Notes on an antibody Fv against a TfoX N-terminal domain

One arginine dominates the site studied here. It sits in a loop of the target, and both chains of the starting antibody reach it at once. The target is the TfoX N-terminal domain-containing protein from Planctomycetia, and the binder is an antibody Fv, a VH and VL pair. All structures and effects described here were computed from modelled interfaces; none was measured in an experiment.

Target sequence: MAYDELLARRVRPFLAGYPGFSEKRMFGGIAYFLDGNWCIGIFKESMVVRVGLEDYEAALQEPHVTPFGSEGRTMRGWVMVDPLGLEDLPAVRAWVERGAAFVETLPPKE

Starting design, VH then VL: VH: QVQLQESGPGLVKPSETLSLTCSISGVSVTSEEWSWIRQSPGKGLEWIGYINYEGSINYNPSLKSRLTISVDTSKNQFSLKITSVTAADTAVYYCASGDVDKNFALDYWGQGTPVTVSS VL: EIVLTQSPATLSVSPGGRASLSCRASQSVEDDLSWYQQKPGQAPRLVIYGASNRATDISPRFSGSRSGTDFNLTISRMQSGDFAVYFCQQAFGGTYTFGQGTKLEIK

A model of the two together, with the target as the first chain:
């Protein structure tokens, strides 16, 4: 599975300045981490955002947002934002900041 | 320093219920995915099931009808029950953490506890 | 069910040598494959996750790779602590399976 490199280039700058930023290829896409905790993923043309359990139901109410997961596993606390929800940079920035706000509450990992 | 420790009886009679508990320290039981795995003497590893931080459970389909996995947040533990055991359930039982940040790889394991099913 | 077939069942390697262990998945698991090392009397220890990422404190002598549904673990310059049984494991979807293991023994 591939990921849209142009989308990744649009998203990455919004996270690169955070402490402990790193990236890895995961699940067939690219994943961005803050202090070892997965925050944002890019899979095909969509963006996965880790919003956490408290924000999960509210995030699912946003337009162009669907549950994230693999076959037989729904990952509550992560949402997938479809391309129509990512059409402008302010929308992309808002989603990235929402994920980072949650992930910064988590203990650092390696 | 995440640590996991299995506990439970080492001998169980056929047709009875095997019950095991995994005690967790260094992290909250509500923060990760937790699996039970077993290893039969001279055989490979078999995944039994997991429970995630949401309480969502997934069982190995071949064992599903006999399994219960549960969590006790007040004790920071999760548990396994297998009903109607037979000699085929004799194994070393492990609990392990599944880390979403590592593709759900099992990065912390307990020491394992041997369980024998014998008449 | 996703079946993981490991080969060979046993591999003999001299100290300082190089080992290559294979795991083939019966269907696509993307990069959701990990490798574990198990020494006698011990629990498995994570070595490689996400097909190619080394776990914490794992020597760079260990490397993992993927080609489609074929996965390899390579250990260069074998040391005494590397002789063990190695298992692959997939975490794709909601059910996990393990390979049957490859025993890596001293020649």
């Amino acid at each position: 599975m591939a990921y849209d490199e142009l989308l990744a280039r649009r998203v990455r700058p919004f996270l690169a300045g955070y402490p402990g930023f790193s990236e890895k290829r995961m699940f067939g896409g690219i994943a961005y981490f803050l202090d070892g905790n997965w925050c944002i993923g890019i899979f095909k043309e969509s963006m996965v955002v880790r919003v956490g359990l408290e924000d999960y139901e509210a995030a699912l109410q946003e337009p162009h947002v669907t549950p994230f997961g693999s076959e037989g596993r729904t990952m509550r606390g992560w949402v997938m934002v479809d391309p129509l929800g990512l059409e402008d940079l302010p929308a992309v920035r808002a989603w990235v900041e929402r994920g980072a706000a949650f992930v910064e509450t988590l203990p650092p990992k390696e | 320093q995440v640590q996991l420790q299995e506990s439970g009886p080492g001998l169980v009679k056929p047709s009875e219920t095997l019950s095991l508990t995994c005690s967790i320290s260094g992290v909250s039981v509500t923060s990760e995915e937790w699996s039970w795995i077993r290893q039969s003497p001279g055989k490979g590893l078999e995944w039994i099931g997991y429970i995630n931080y949401e309480g969502s459970i997934n069982y190995n389909p071949s064992l599903k009808s006999r399994l219960t996995i549960s969590v006790d947040t007040s004790k920071n533990q999760f548990s396994l029950k297998i009903t109607s055991v037979t000699a085929a359930d004799t194994a070393v039982y492990y609990c392990a953490s599944g880390d979403v940040d590592k593709n759900f790889a099992l990065d912390y394991w307990g020491q394992g506890t041997p369980v024998t099913v014998s008449s | 069910e996703i079946v993981l077939t490991q080969s060979p069942a046993t591999l003999s390697v001299s100290p300082g040598g190089r080992a290559s262990l294979s795991c083939r998945a019966s269907q696509s698991v993307e990069d959701d494959l990990s490798w574990y090392q198990q020494k006698p009397g011990q629990a498995p220890r994570l070595v490689i996750y996400g097909a190619s990422n080394r776990a914490t404190d794992i020597s760079p002598r260990f490397s993992g790779s993927r080609s489609g549904t074929d996965f390899n673990l390579t250990i260069s310059r074998m040391q005494s602590g590397d002789f063990a049984v190695y298992f692959c494991q997939q975490a794709f979807g909601g059910t996990y399976t393990f390979g049957q293991g490859t025993k890596l023994e001293i020649k």

Residues are numbered sequentially along each chain. The prefixes H: and L: mark the antibody's heavy and light chains; a residue without a prefix belongs to the target.

The arginine is Arg73. In the starting model H:Glu33 formed a salt bridge with it, while H:Tyr50 and L:Tyr96 each packed against it and hydrogen-bonded to it. Around it lay other basic residues (Lys24, Arg50, Arg76, Lys109) and a greasy set made up of Met26, Phe27, Trp38, Leu53, Met75 and Trp78. Each candidate below was built on the best design so far and compared with it.

1. The first candidate was H:D101Y/L:Y49V. When it was applied, predicted contact with the target weakened greatly, and the starting design was kept. H:Asp101, in CDR-H3, had made salt bridges with Arg50 and Lys109 and a hydrogen bond to the backbone of Trp38. L:Tyr49, a framework residue, had hydrogen-bonded to Lys24. The model could not place the variant reliably, so its new contacts cannot be read. A likely reason is that tyrosine has no negative charge to offer Arg50 and Lys109, though the pair does not show how much each swap cost.

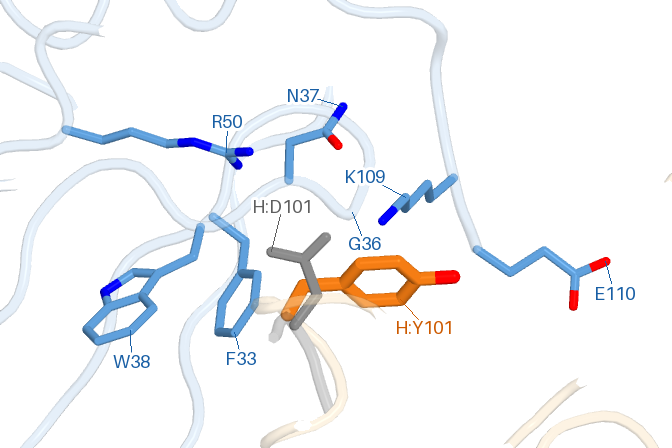
Close-up of H:D101Y laid onto the earlier design's pose, with the old side chain gray, the new one orange and target residues, including Trp38, Arg50 and Lys109, blue. Each close-up shows one of several predicted models, with close polar atoms joined by dashes; a bond that most other predictions lack is treated as absent in the text.

2. The next candidate was a single swap, H:D99W. For it, the model expected binding to fall a great deal, so the design did not change. H:Asp99, also in CDR-H3, had formed a salt bridge with Lys109. With tryptophan there, no dependable pose emerged. The simplest inference is that a large neutral ring cannot replace an acid facing a lysine.

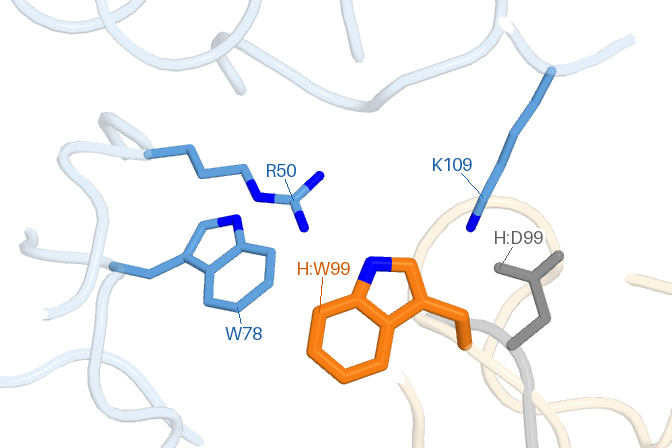
Close-up of H:D99W laid onto the earlier design's pose, with Arg50, Trp78 and Lys109 of the target.

3. Next came H:Y50V/L:Y96F. The pair seemed to diminish predicted affinity, by a plain margin, and was not kept. Both tyrosines had packed on Arg73 and hydrogen-bonded to it, one from CDR-H2 and one from CDR-L3. H:Val50 held no lasting contact, and L:Phe96 only grazed the arginine. H:Val100 gained packing on Phe27, but H:Tyr53 lost its hydrogen bond to the backbone of Arg76. Both swaps removed a hydroxyl near Arg73, which probably contributed, but their shares are unknown.

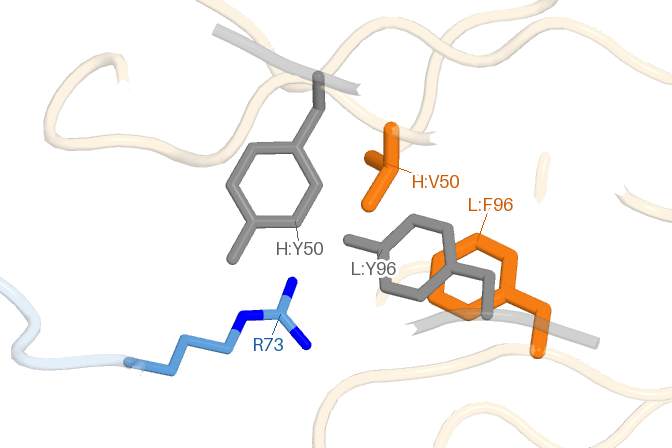
Close-up of H:Y50V and L:Y96F beside Arg73 of the target.

4. This candidate was H:V100D/L:E30K. In that event, affinity for the target would probably decrease sharply, and the starting design stood. H:Val100, in CDR-H3, had packed on Trp38 and Trp78. L:Glu30, in CDR-L1, had packed on Met1 and hydrogen-bonded to its backbone. The variant's placement was too uncertain to interpret. One plausible cause is the charge of aspartate, which is poorly suited to a pocket lined by two tryptophans, but the light-chain swap may also have mattered.

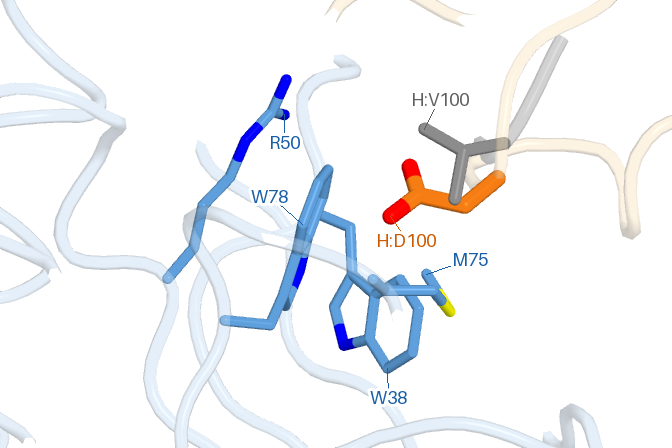
Close-up of H:V100D laid onto the earlier design's pose, with Trp38, Arg50, Met75 and Trp78 of the target.

5. Two heavy-chain swaps followed, H:Y53S/H:F104Y. When they were applied, predicted contact with the target weakened plainly, and neither was retained. H:Tyr53, in CDR-H2, had packed on Leu53 and Trp78 and hydrogen-bonded to the backbone of Arg76; H:Ser53 kept nothing steady. H:Tyr104 still packed on Phe27 and Arg73 but lost Met75. Serine is probably too small to cover what the tyrosine ring had covered, though the pair leaves the blame shared.

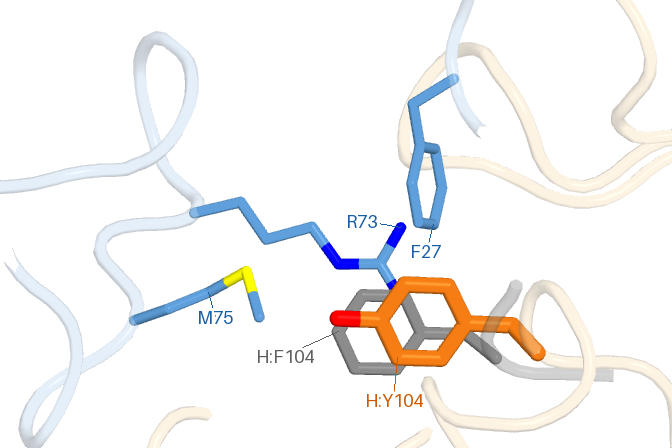
Close-up of H:F104Y, with Phe27, Arg73 and Met75 of the target.

6. Next was H:E54D/L:T95L. For this pair, the model expected binding to rise by a plain margin, and both swaps were carried forward as the best design so far. H:Asp54, in CDR-H2, kept everything H:Glu54 had done: packing on Leu53 and Arg76 and a salt bridge with Arg76. Position L:95, in CDR-L3, had no steady target contact before or after. L:Glu30 even lost its hydrogen bond to the backbone of Met1. The listed contacts therefore do not explain the gain, and neither swap can claim it alone.

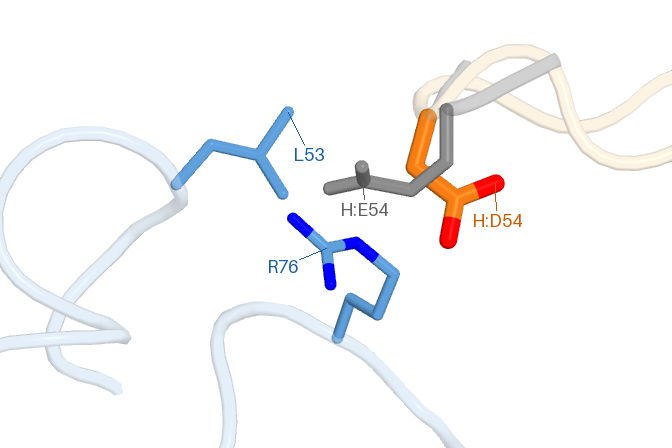
Close-up of H:E54D, with Leu53 and Arg76 of the target.

7. This candidate combined H:Y53I/H:V100F. The pair seemed to diminish predicted affinity severely, and the best design so far stayed as it was. In that design H:Tyr53 packed on Leu53 and hydrogen-bonded to the backbone of Arg76, while H:Val100 packed on Trp78. The model settled on no trustworthy arrangement for the variant. Isoleucine cannot make a side-chain hydrogen bond, which may be part of the cause; the bulk of phenylalanine may be another part.

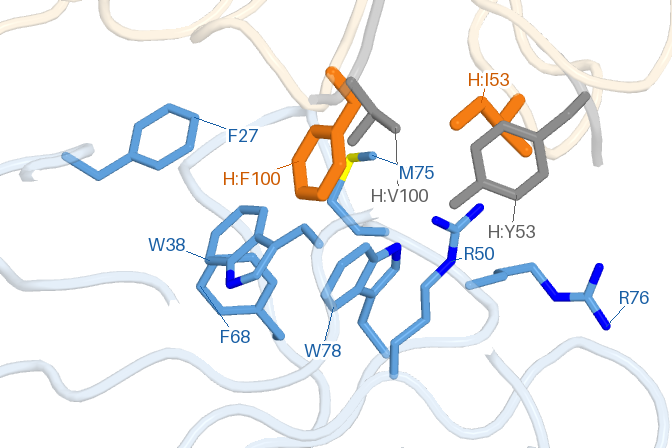
Close-up of H:V100F and H:Y53I, with target residues including Trp38, Arg76 and Trp78.

8. Next came H:E32Q/H:D101Y. In that event, affinity for the target would probably decrease sharply, and nothing was carried over. H:Glu32, in CDR-H1, had formed a salt bridge with Lys109. H:Asp101 had bridged to both Arg50 and Lys109, packed on Asn37 and Lys109, and hydrogen-bonded to the backbone of Trp38. Again the predicted placement was unreliable. The pair removed two negative charges from a basic patch, a likely reason for the loss, although H:D101Y has yet to be seen alone.

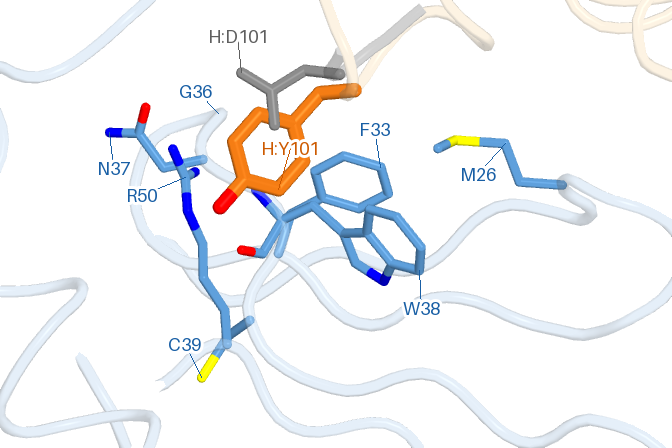
Close-up of H:D101Y laid onto the earlier design's pose, with target residues including Asn37, Trp38 and Arg50.

9. Two leucines were placed in CDR-L3, L:G94L/L:Y96L. When they were applied, predicted contact with the target weakened plainly, and the pair was dropped. L:Leu94 packed on Gly72, where L:Gly94 had only brushed Arg73. L:Leu96 held no steady contact, so the packing and hydrogen bond of L:Tyr96 on Arg73 were gone. L:Glu30 gained packing on Gly28, and L:Asp32 gained a hydrogen bond to the backbone of Phe27, while H:Asn103 lost Phe27. Leucine has no polar group to offer Arg73, which may be why the new contacts did not compensate.

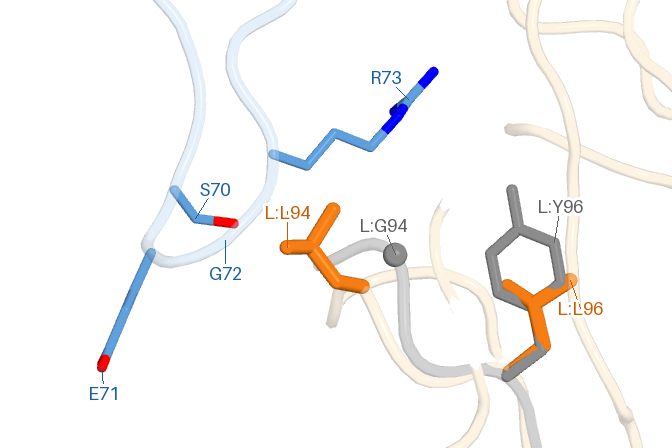
Close-up of L:G94L and L:Y96L, with the old binder laid onto the new pose and Ser70, Glu71, Gly72 and Arg73 of the target.

10. The next candidate was L:D32Y alone. For it, the model expected binding to hold about level, so the best design so far kept L:Asp32. That CDR-L1 residue had packed on Phe27. L:Tyr32 touched Phe27 and Met75 only lightly, while L:Phe92 gained packing on Glu71. The small loss and the small gain may have offset each other.

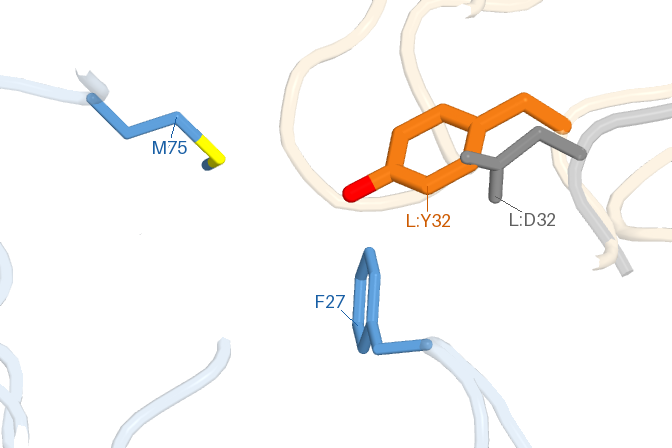
Close-up of L:D32Y, with Phe27 and Met75 of the target.

11. Then H:Y53I was tried by itself. It seemed to diminish predicted affinity, by a plain margin, and H:Tyr53 was kept. H:Ile53 lost both the packing on Leu53 and the hydrogen bond to the backbone of Arg76. Neighbors slipped too: H:Asp54 no longer packed on Leu53, H:Asp101 on Asn37, or H:Asn103 on Phe27. Here the swap stood alone, so the fall belongs to it. Isoleucine has neither the ring nor the hydroxyl of tyrosine.

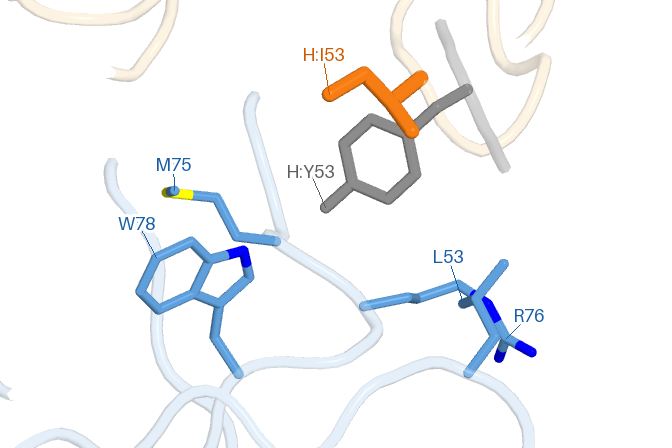
Close-up of H:Y53I, with Leu53, Met75, Arg76 and Trp78 of the target.

12. Position L:32 returned with L:D32G. In that event, affinity for the target would probably increase, by a plain margin, and the glycine was carried forward. L:Gly32 made no steady contact of its own. Instead, neighboring L:Asp31 packed on Phe27 and hydrogen-bonded to its backbone, and the backbone of L:Gly93 hydrogen-bonded to Arg73. These new contacts may have outweighed the one given up.

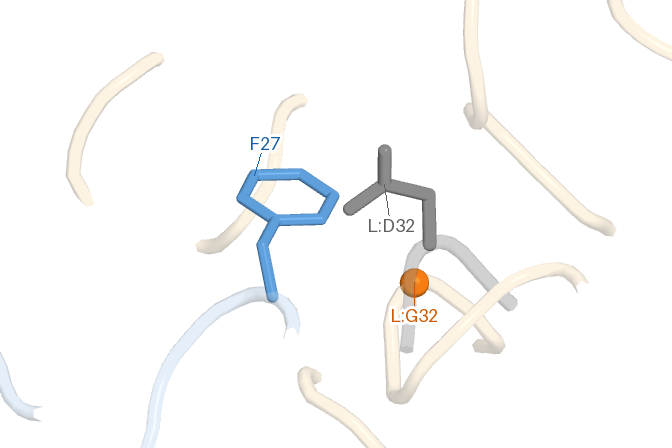
Close-up of L:D32G, with Phe27 of the target.

13. This candidate was H:D54L/L:Y96N. When it was applied, predicted contact with the target weakened greatly, and the best design so far was unchanged. H:Leu54 kept its packing on Arg76 but lost Leu53, and L:Asn96 lost its hold on Arg73. H:Val100 gained Trp38 and the backbone of L:Ala91 gained a hydrogen bond to Arg73, but L:Asp31 lost its packing on Phe27 and L:Gly93 its hydrogen bond. Leucine also removed a negative charge beside Arg76, a probable part of the cost.

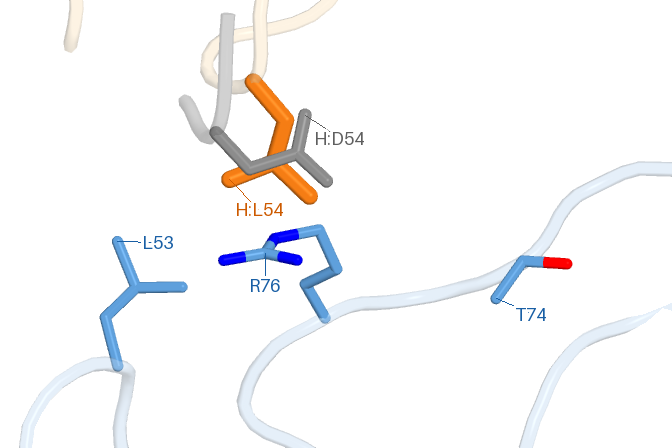
Close-up of H:D54L, with Leu53, Thr74 and Arg76 of the target.

14. Next came H:N103D/L:D31N. For this pair, the model expected binding to fall a great deal, and neither swap was kept. H:Asp103, in CDR-H3, still packed on Met26 and Phe27, as the asparagine had. L:Asn31 lost both its contacts with Phe27 and merely skimmed Gly28, and the backbone hydrogen bond from L:Gly93 to Arg73 disappeared. A new charge against nonpolar Met26 and Phe27 may have hurt, but the pair cannot separate that from the light-chain losses.

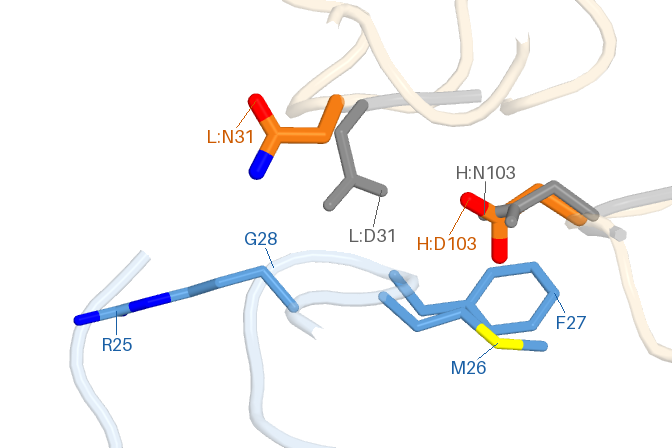
Close-up of H:N103D and L:D31N, with Arg25, Met26, Phe27 and Gly28 of the target.

15. Two aromatic exchanges followed, H:F104Y/L:Y96F. The pair seemed to diminish predicted affinity severely, and both original residues remained. H:Phe104 had packed on Arg73 and Met75; H:Tyr104 traded Met75 for Phe27. L:Phe96 scarcely reached Arg73, and L:Gly93 lost its backbone hydrogen bond there. The missing hydroxyl at L:96 is a reasonable suspect, though not an isolated one.

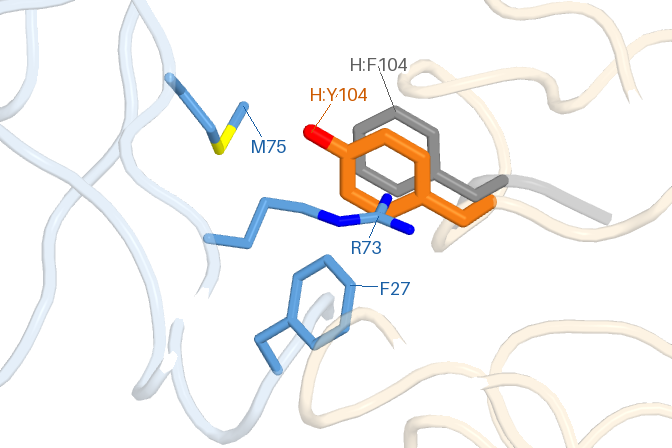
Close-up of H:F104Y, with Phe27, Arg73 and Met75 of the target.

16. This candidate was H:N103L/L:G32Y. In that event, affinity for the target would probably increase, by a plain margin, and both swaps entered the best design so far. H:Leu103 kept the packing on Met26 and Phe27, and L:Tyr32 packed on Phe27 and Ser70. H:Tyr53 gained packing on Arg76 and L:Tyr49 on Lys24, while L:Gly93 lost its hydrogen bond to Arg73. A nonpolar leucine suits Met26 and Phe27 better than asparagine does, a plausible contribution, but the credit stays shared.

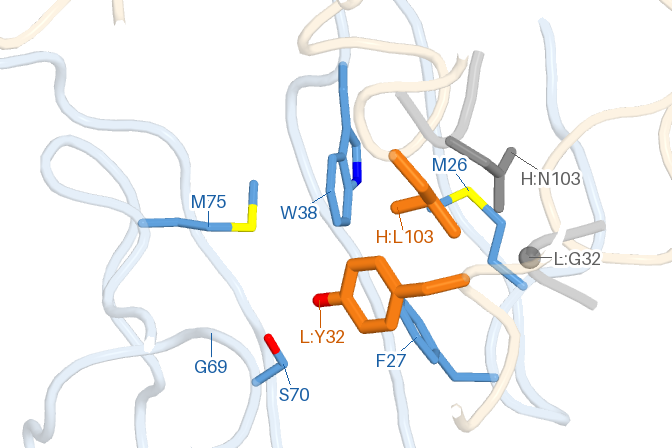
Close-up of H:N103L and L:G32Y, with target residues including Met26, Phe27 and Ser70.

17. Next was H:L103T/L:G94Y. When it was applied, predicted contact with the target weakened greatly, and the pair was rejected. H:Thr103 kept Phe27 but lost Met26. L:Tyr94, despite its size, made only slight contact with Gly72 and Arg73. L:Asp31 gained a hydrogen bond to the backbone of Gly28, while L:Tyr49 lost its packing on Lys24. Threonine is smaller and more polar than leucine, which may explain part of the fall.

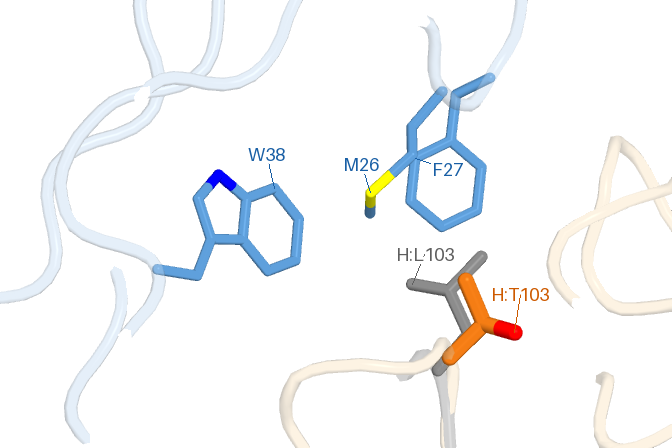
Close-up of H:L103T, with Met26, Phe27 and Trp38 of the target.

18. The last candidate was H:Y53F/L:Y49R. For this pair, the model expected binding to fall a great deal, and both tyrosines stayed. H:Tyr53 had packed on Leu53 and Arg76 and hydrogen-bonded to the backbone of Arg76; L:Tyr49 had packed on Lys24 and hydrogen-bonded to it. No pose was firm enough to show what replaced them. An arginine facing Lys24 sets like charge against like, a likely part of the problem, alongside the hydroxyl lost at H:53.

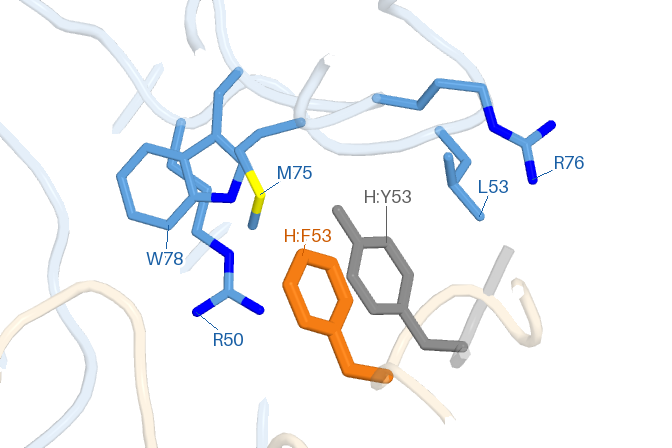
Close-up of H:Y53F, with Arg50, Leu53, Met75, Arg76 and Trp78 of the target.

The best design overall was therefore the one reached with H:N103L/L:G32Y. It differs from the start by H:E54D, H:N103L, L:D32Y and L:T95L, and its predicted improvement over the start is large.

Final design, VH then VL: VH: QVQLQESGPGLVKPSETLSLTCSISGVSVTSEEWSWIRQSPGKGLEWIGYINYDGSINYNPSLKSRLTISVDTSKNQFSLKITSVTAADTAVYYCASGDVDKLFALDYWGQGTPVTVSS VL: EIVLTQSPATLSVSPGGRASLSCRASQSVEDYLSWYQQKPGQAPRLVIYGASNRATDISPRFSGSRSGTDFNLTISRMQSGDFAVYFCQQAFGGLYTFGQGTKLEIK

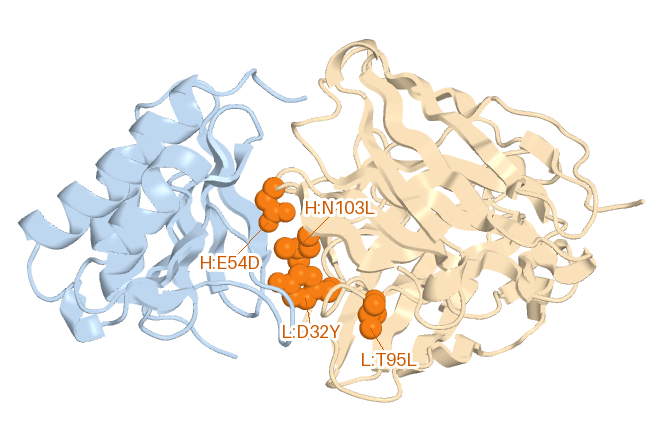
The whole final complex, with the target pale blue, the binder pale orange and the side chains that differ from the start shown as orange spheres.

What does this target want from a binder? The predictions favor acids against its basic patch. H:Asp99 and H:Asp101 faced Lys109, with H:Asp101 also reaching Arg50, and H:Glu32 joined them in the later designs. Replacing H:Asp99 alone was costly; the evidence at the other two comes only from pairs. At H:54 an acid beside Arg76 is favored, with aspartate at least as suitable as glutamate and leucine doubtful.

Around Arg73 the predictions favor tyrosine at H:50 and L:96. Phenylalanine, leucine and asparagine at L:96 all appeared in losing pairs, though never alone. H:Glu33 also held Arg73, but it was never varied. Tyrosine is the clearest choice at H:53, where isoleucine lost by itself and serine and phenylalanine lost in company. Tyrosine at L:49, next to Lys24, is favored over valine or arginine, again from pairs only.

Against Met26 and Phe27, a nonpolar leucine at H:103 looks better than asparagine, aspartate or threonine, with the same caution about pairs. Valine at H:100 and phenylalanine at H:104 are best left alone on present evidence. L:32 is more forgiving: aspartate, glycine and tyrosine all served, depending on the surrounding design. What to avoid is neutralizing the acids, putting charge against the greasy residues, or adding bulk in the hope of contact, since larger side chains at L:94 brought no predicted benefit in either pair.